The target was a ferrous iron transporter FeoA-like domain-containing protein from an unclassified Sulfurovum, and the chain used may be only one domain of it. FeoA proteins are small bacterial proteins associated with ferrous iron uptake. The binder was a nanobody, a single antibody domain that usually meets its target through three loops, CDR1 to CDR3. Structures and outcomes alike were computed, not measured, so whether any of these designs really binds is unknown.

Target sequence: MLLNELDENTKAVITSINAGRELKSRLYSFGLTKGKEFKVKRYSLNKNVVEIEVDRSLVGLRRGESEKIEVEIIS

Starting nanobody: EVQLVESGGGLVQPGGSLRLSCAASGYTSSIIVMGWYRQAPGKGREFVAAINRGGSTYYADSVKGRFTISRDNSKNTVYLQMNSLRAEDTAVYYCAALDSLISGNDYWGQGTQVTVSS

Predicted starting complex, target first:
């Protein structure tokens, strides 16, 4: 399932990133790699941005980014 | 408004070491990630290493165990210690500073050349 399909407060793990090299490199800089666990904190009011917690940091992802990240729910 | 100045590049033999520095100035309070990318001739720019505000570090698989990123918060400076250098590490190394959310502005240094050659 895609990261932007998760409900708030869901814990998940990244299983795949279906993005080009530039976007992958940016995501890697935030620690978003295959096998990384994270928690969905909240969505923007229009749901165009999802805020996740990874390694004690909050990272905002737009739909164009979050829809390219495959995940598996942990809890 | 954020300015990044890299230093520490050079020519080194295989197996050698270099330490890169990146000094940041300007409005740095919004930056949550600082890191290093590299671009070899004829190739695209690739992620090397990053450190977030909380001190967590991330590495490309190709450099894990050989490179170490660190930060001196008092100097707003990020370092990349590069050990066991190989010819394939030859590239221009760029410092980057990434704003927190929502495709914020990314800031890039001008790059420093690292050449690994016998």
């Amino acid at each position: 399932m895609l990261l932007n399909e998760l409900d708030e407060n869901t814990k998940a793990v990244i299983t795949s990133i279906n993005a080009g090299r530039e976007l992958k490199s940016r995501l890697y800089s935030f620690g978003l790699t295959k096998g990384k666990e994270f928690k969905v904190k909240r969505y923007s009011l229009n749901k165009n941005v999802v805020e996740i917690e990874v390694d004690r940091s909050l990272v905002g992802l737009r739909r164009g980014e979050s829809e390219k990240i495959e995940v598996e729910i942990i809890s | 408004e954020v300015q990044l100045v890299e230093s520490g590049g050079g020519l080194v033999q295989p197996g050698g070491s270099l330490r890169l520095s990146c000094a940041a100035s300007g409005y740095t309070s919004s930056i949550i990630v600082m890191g290093w990318y590299r671009q070899a001739p004829g190739k695209g720019r690739e992620f090397v290493a990053a450190i977030n505000r909380g001190g967590s570090t991330y590495y490309a698989d190709s450099v894990k165990g050989r490179f170490t990123i660190s930060r001196d918060n008092s100097k707003n400076t990020v370092y990349l210690q590069m050990n066991s250098l190989r010819a394939e590490d030859t590239a221009v190394y760029y410092c980057a500073a990434l704003d927190s959310l929502i495709s914020g502005n990314d800031y890039w240094g001008q790059g420093t050349q690292v050449t690994v050659s016998s």

Residues are numbered sequentially along each chain. The site on the target combined a helical face (Glu22, Leu23, Ser25 to Phe30, and Glu65), strand residues (Lys36, Val49, Val54, Ser57 to Arg62) and the loop residues Gly31, Leu32 and Asp55. It therefore offered greasy surface, polar groups and charges of both signs.

In the starting model, the binder's Ile32 and Val33 (CDR1) and Leu98 (CDR3) packed against target Phe30, with Val33 also touching Ser29. Framework residues Tyr37 and Phe47 covered Ser25 and Ser29. In CDR2, Asn52 hydrogen-bonded to Ser57, while Tyr58 packed over Phe30, Gly31 and Asp55 and hydrogen-bonded to Asp55. In CDR3, Leu101 lay on Val59 and Gly60, Ile102 on Val49, and Asp106 formed a salt bridge with Arg26. This design was the first baseline.

The first mutant carried N52F/Y58W, both in CDR2. The predicted binding call against the target was a loss, and the baseline stood. Asn52 had hydrogen-bonded to target Ser57, and Tyr58 to Asp55. The model could not place either new side chain reliably. Both replacements were large aromatics, perhaps poorly suited to a polar patch, but the pair cannot be separated.

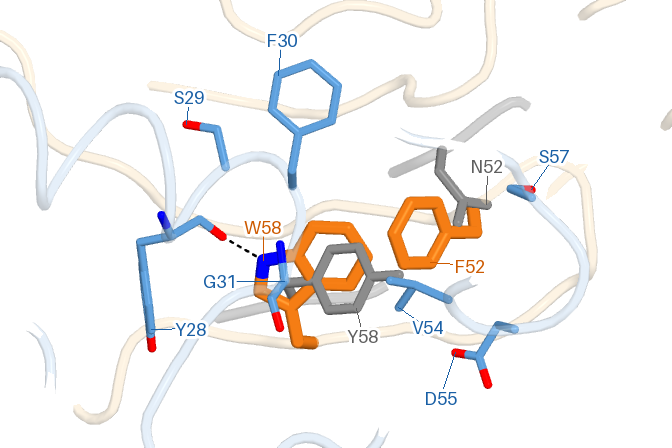
Close-up of N52F/Y58W, with the old side chains in gray, the new ones in orange and target residues, including Phe30, Asp55 and Ser57, in blue. In every panel, a dashed line is a polar contact in that particular model; the description keeps to bonds found in a majority of the models.

Next came Y58G/G104S. If it had gone ahead, the baseline would have remained the better predicted binder, so it was kept. Glycine has no side chain with which to replace Tyr58's packing on Phe30 and Gly31 or its hydrogen bond to Asp55, a likely cost. Gly104, in CDR3, had made only marginal contact with target Arg26. No trustworthy placement was available for either substitution, and their effects were not isolated.

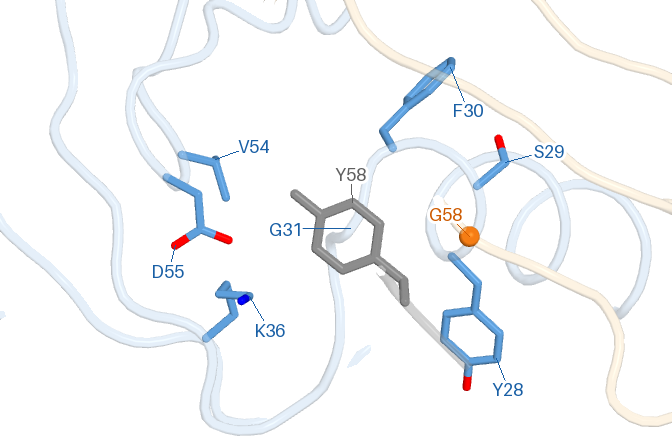
Close-up of Y58G, with target residues including Phe30, Gly31 and Asp55.

D106W changed a single CDR3 residue. The computed verdict was an impaired binder, and the baseline was unchanged. Asp106 had paired its negative charge with the positive charge of target Arg26. Tryptophan is bulky and uncharged, so it could not keep that salt bridge, which probably contributed to the loss. Its own contacts were not resolved.

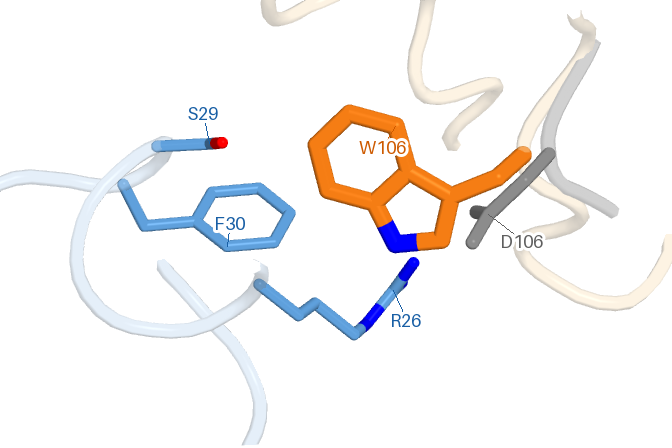
Close-up of D106W, the variant laid onto the earlier design's pose, with target residues Arg26, Ser29 and Phe30.

The N52H mutant tested CDR2 position 52 alone. It was expected to weaken the complex with the target, and it was not carried forward. Asn52's contribution had been a hydrogen bond to Ser57. Histidine is also polar but larger, and the difference in size may have mattered; the model gave no dependable position for the new ring.

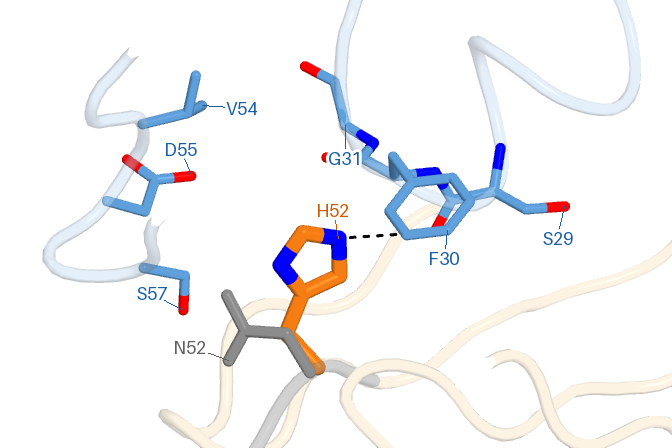
Close-up of N52H, with target residues including Phe30, Asp55 and Ser57.

V33I/Y58Q joined a CDR1 substitution to one in CDR2. The predicted binding call was a loss, leaving the baseline in place. Val33 had packed on Ser29 and Phe30, and isoleucine is only slightly larger. Glutamine at 58 stays polar but lacks tyrosine's aromatic ring, which may have cost packing on Phe30. Neither new contact set could be read with confidence, nor could the loss be assigned to one substitution.

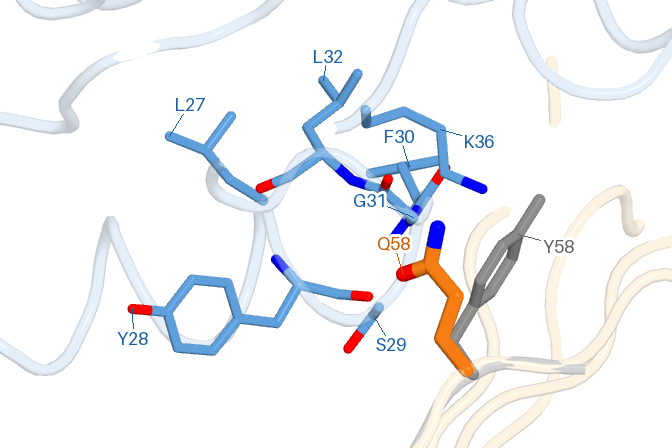
Close-up of Y58Q, the variant laid onto the earlier design's pose, with target residues including Ser29, Phe30 and Gly31.

V33A altered position 33 alone. Had it gone ahead, the baseline would still have been the better binder by prediction, so the mutant was set aside. Valine had filled space against target Ser29 and Phe30. Alanine is smaller and offers less greasy surface, a plausible reason for the loss, although its placement was uncertain.

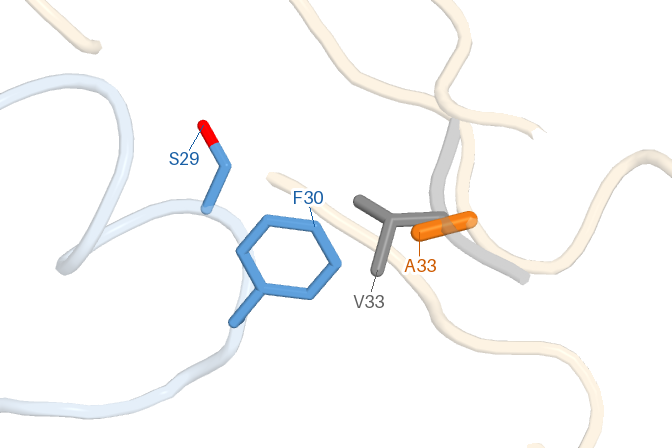
Close-up of V33A, the variant laid onto the earlier design's pose, with target residues Ser29 and Phe30.

V33Q put a longer, polar side chain at the same CDR1 position. The modelled verdict was again an impaired binder, and the baseline held. Val33's neighbours were Ser29 and the aromatic Phe30. Glutamine's polar end was probably a poor exchange for valine's compact greasy surface, but the model did not settle where it went.

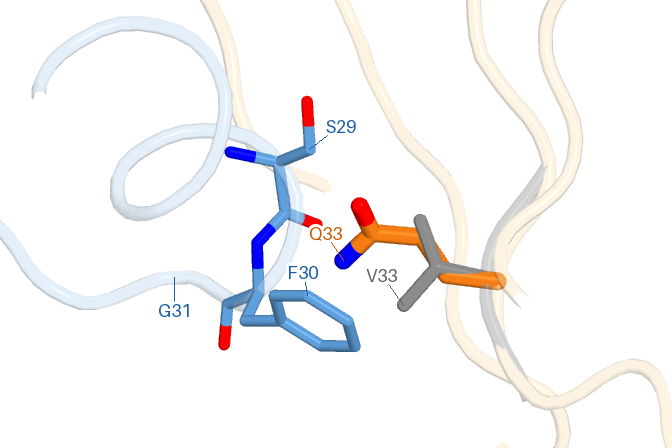
Close-up of V33Q, the variant laid onto the earlier design's pose, with target residues Ser29, Phe30 and Gly31.

V33A/S56G paired the alanine substitution with a change in CDR2. This mutant was expected to weaken the complex, and the baseline was retained. Alanine again offered less surface to Ser29 and Phe30, consistent with the result for V33A alone. Ser56 had only grazed target Asp55, and the separate effect of glycine there was not tested. Neither replacement had a reliable pose.

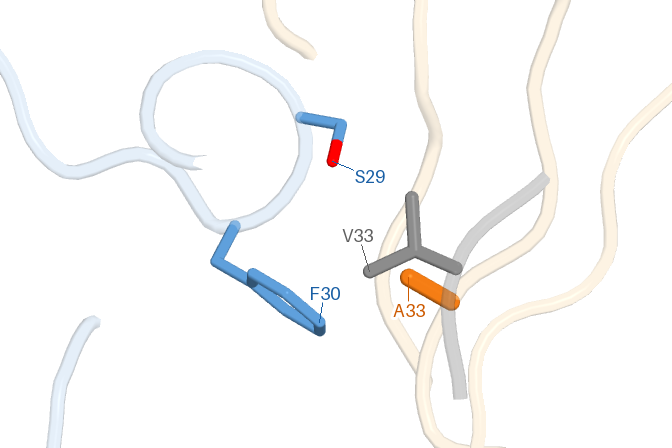
Close-up of V33A in the V33A/S56G mutant, with target residues Ser29 and Phe30.

N52T/S103Y changed CDR2 and CDR3 together. The computed binding call was a loss, so neither substitution was kept. Threonine is polar, like asparagine, but has a different shape and might not have preserved the hydrogen bond to Ser57. Ser103 had made slight contact with target Arg26 and Arg62, and tyrosine is much bulkier. With both poses unclear, the cause could not be divided between them.

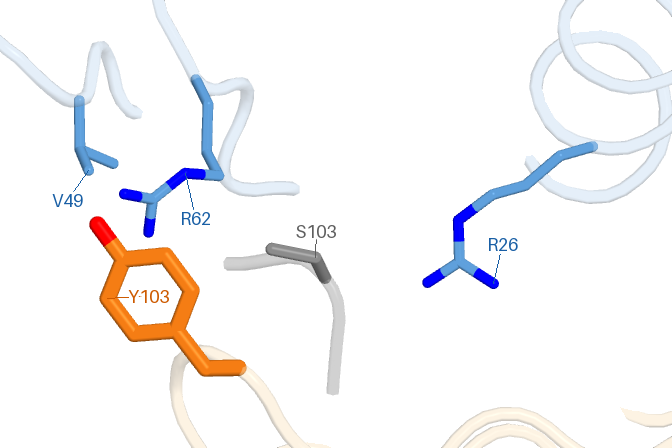
Close-up of S103Y, the variant laid onto the earlier design's pose, with target residues Arg26, Val49 and Arg62.

Y58F kept the aromatic ring at position 58 and removed its hydroxyl. If it had gone ahead, the baseline would have remained the better predicted binder; it stayed in place. Tyr58 had both packed on Phe30, Gly31 and Asp55 and hydrogen-bonded to Asp55. Phenylalanine cannot make that side-chain hydrogen bond, a likely reason for the loss, though its modelled position was not dependable.

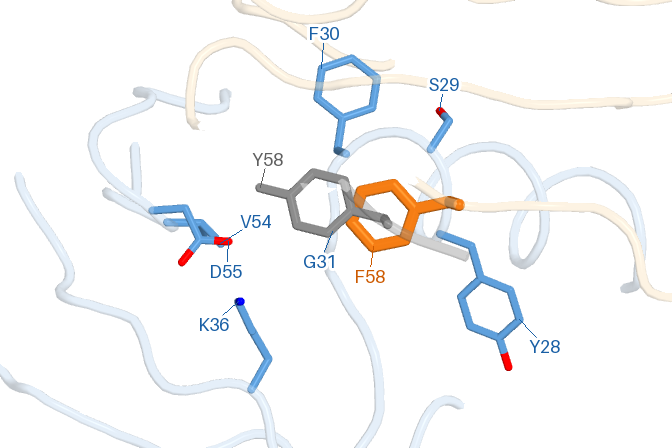
Close-up of Y58F, with target residues including Phe30, Gly31 and Asp55.

I32N/I102V combined substitutions in CDR1 and CDR3. The predicted verdict was an improved binder, and the mutant became the new baseline. Ile32 had packed on Phe30; Asn32 instead hydrogen-bonded to Ser57 and to the backbone of Leu58. Ile102 had touched Val49, whereas Val102 packed on Arg26, Leu27, Phe30, Leu61 and Glu65, with backbone hydrogen bonds to Arg26 and Gly60. Ser100 gained a backbone hydrogen bond with Gly60, and Ser103 gained hydrogen bonds to Arg62 and Glu65. These added contacts may explain the gain, but the two substitutions were never separated.

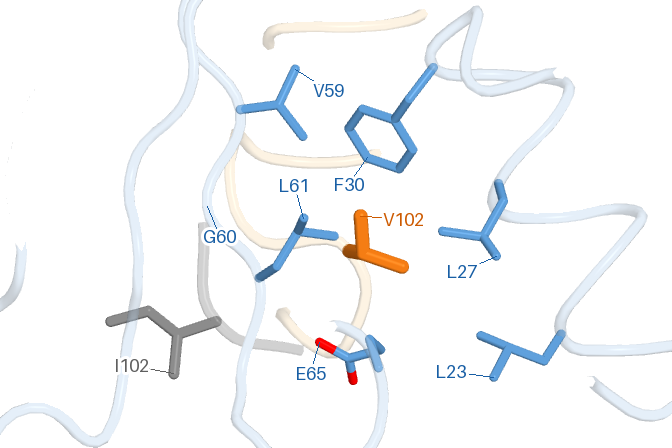
Close-up of I102V, the old binder laid onto the new pose, with target residues including Leu27, Phe30, Leu61 and Glu65.

Y58G/L101V was built on that baseline. It was expected to weaken the complex greatly, and it was rejected. Tyr58 still bridged Phe30, Gly31 and Asp55, while Leu101 packed on Gly60. Glycine removes the aromatic side chain and valine is shorter than leucine, so lost surface is a reasonable inference. Neither replacement was confidently placed, and their shares of the large loss are unknown.

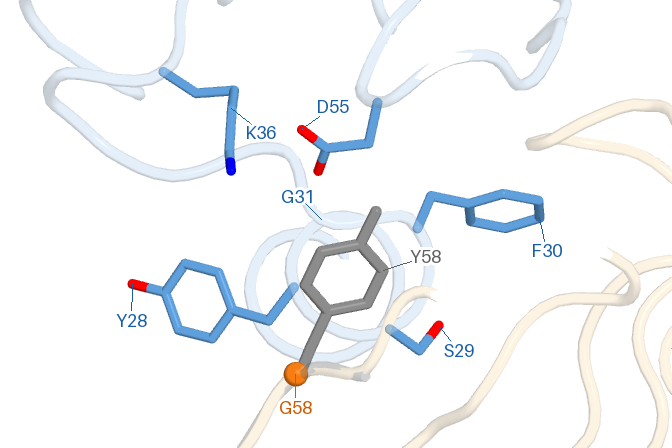
Close-up of Y58G, the variant laid onto the earlier design's pose, with target residues including Phe30, Gly31 and Asp55.

D99G altered a CDR3 residue at the edge of the interface. The binding call, again a prediction, was a loss, and the baseline was kept. Both Asp99 and Gly99 made only marginal contact with Phe30, so the local contacts do not explain the result. Elsewhere, Asn32 lost its hydrogen bonds to Ser57 and the Leu58 backbone, and Ser100 lost its backbone bond with Gly60. Asn52 gained one to Ser57, which may not have compensated.

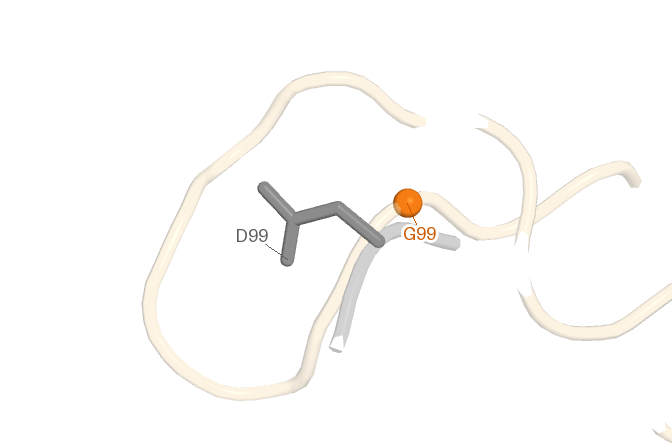
Close-up of D99G, where no target residue is close enough to be drawn.

S103R put a long, positively charged side chain in CDR3. With this mutant carried forward, the previous baseline was outperformed by prediction. Ser103 had hydrogen-bonded to Arg62 and Glu65. Arg103 packed on Glu65 and kept a hydrogen bond to Arg62 through its own backbone. Its size and its charge, opposite to that of Glu65, plausibly favored the exchange.

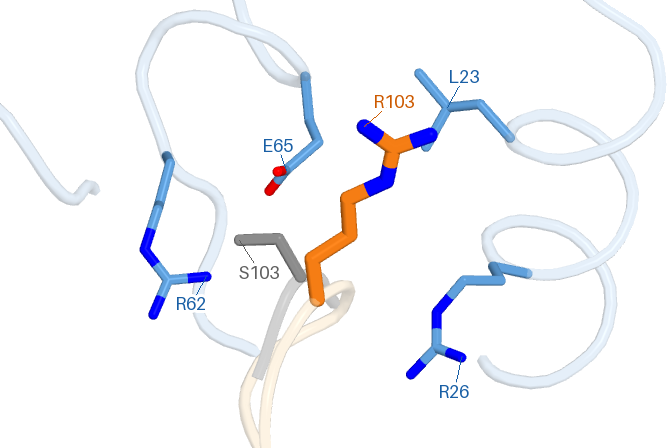
Close-up of S103R, with target residues Leu23, Arg26, Arg62 and Glu65.

L101M exchanged one greasy CDR3 side chain for another. The computed verdict was an improved binder, and methionine entered the baseline. Leu101 had packed on Gly60 alone; Met101 reached Val49, Gly60 and Arg62. Methionine's longer, unbranched side chain probably allowed this broader contact.

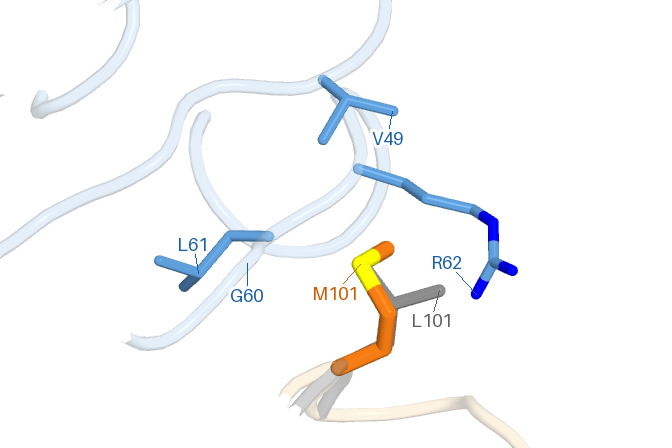
Close-up of L101M, with target residues Val49, Gly60, Leu61 and Arg62.

L98F introduced an aromatic ring into CDR3. It was expected to strengthen the complex, and it was adopted. Leu98 had packed on Phe30, whereas Phe98 covered Arg26, Ser29 and Phe30. Val102 also packed on Arg26 in this model. The larger aromatic surface likely suited the neighbouring Phe30.

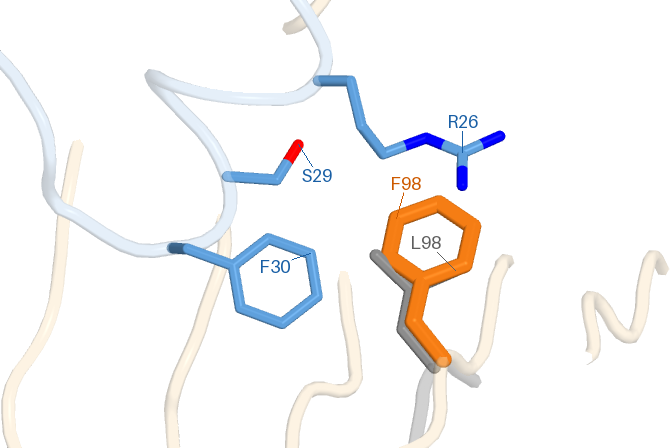
Close-up of L98F, with target residues Arg26, Ser29 and Phe30.

The L98F mutant was the best design overall, predicted to be far better than the start. It carried I32N, L98F, L101M, I102V and S103R, and its modelled interface was confident.

Final nanobody: EVQLVESGGGLVQPGGSLRLSCAASGYTSSINVMGWYRQAPGKGREFVAAINRGGSTYYADSVKGRFTISRDNSKNTVYLQMNSLRAEDTAVYYCAAFDSMVRGNDYWGQGTQVTVSS

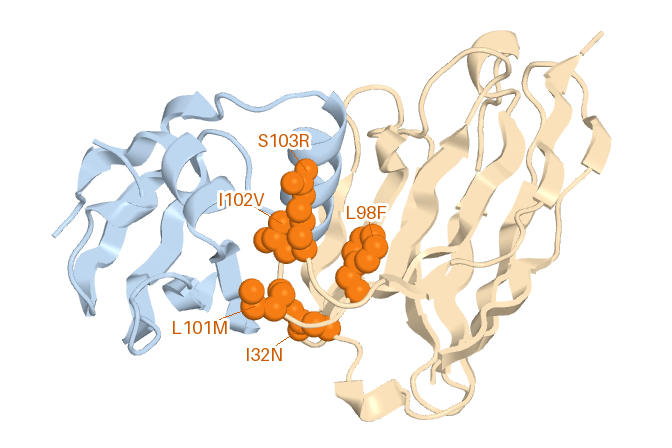
The whole final complex, with the target in pale blue, the binder in pale orange and the side chains that differ from the start as orange spheres.

For this target, the predictions favored an aromatic residue at 98 against Phe30, a long, flexible greasy side chain at 101 near Val49 and Gly60, and arginine at 103 beside Glu65. Asparagine at 32 with valine at 102 was favored as a pair; their separate merits remain open.

Other positions were best left alone. Tyr58 appeared to need both its ring and its hydroxyl, since removing the hydroxyl alone was unfavorable. Val33 favored a compact greasy side chain over the smaller alanine or polar glutamine, while isoleucine was tried only in company. Asn52 was preferred to histidine, with phenylalanine and threonine tested only in pairs. Asp106 suited the positive charge of Arg26, and tryptophan there was unfavorable. Asp99 was also worth keeping, though its direct contacts do not say why. Tyr37 and Phe47 contributed framework contacts around Ser25 and Ser29 but were never varied.

The predictions thus favor greasy and aromatic packing around Phe30, polar groups facing Ser57 and Asp55, and charges opposite to those of Arg26 and Glu65. They advise against trimming Tyr58 or Val33, or giving up the negative charge at 106.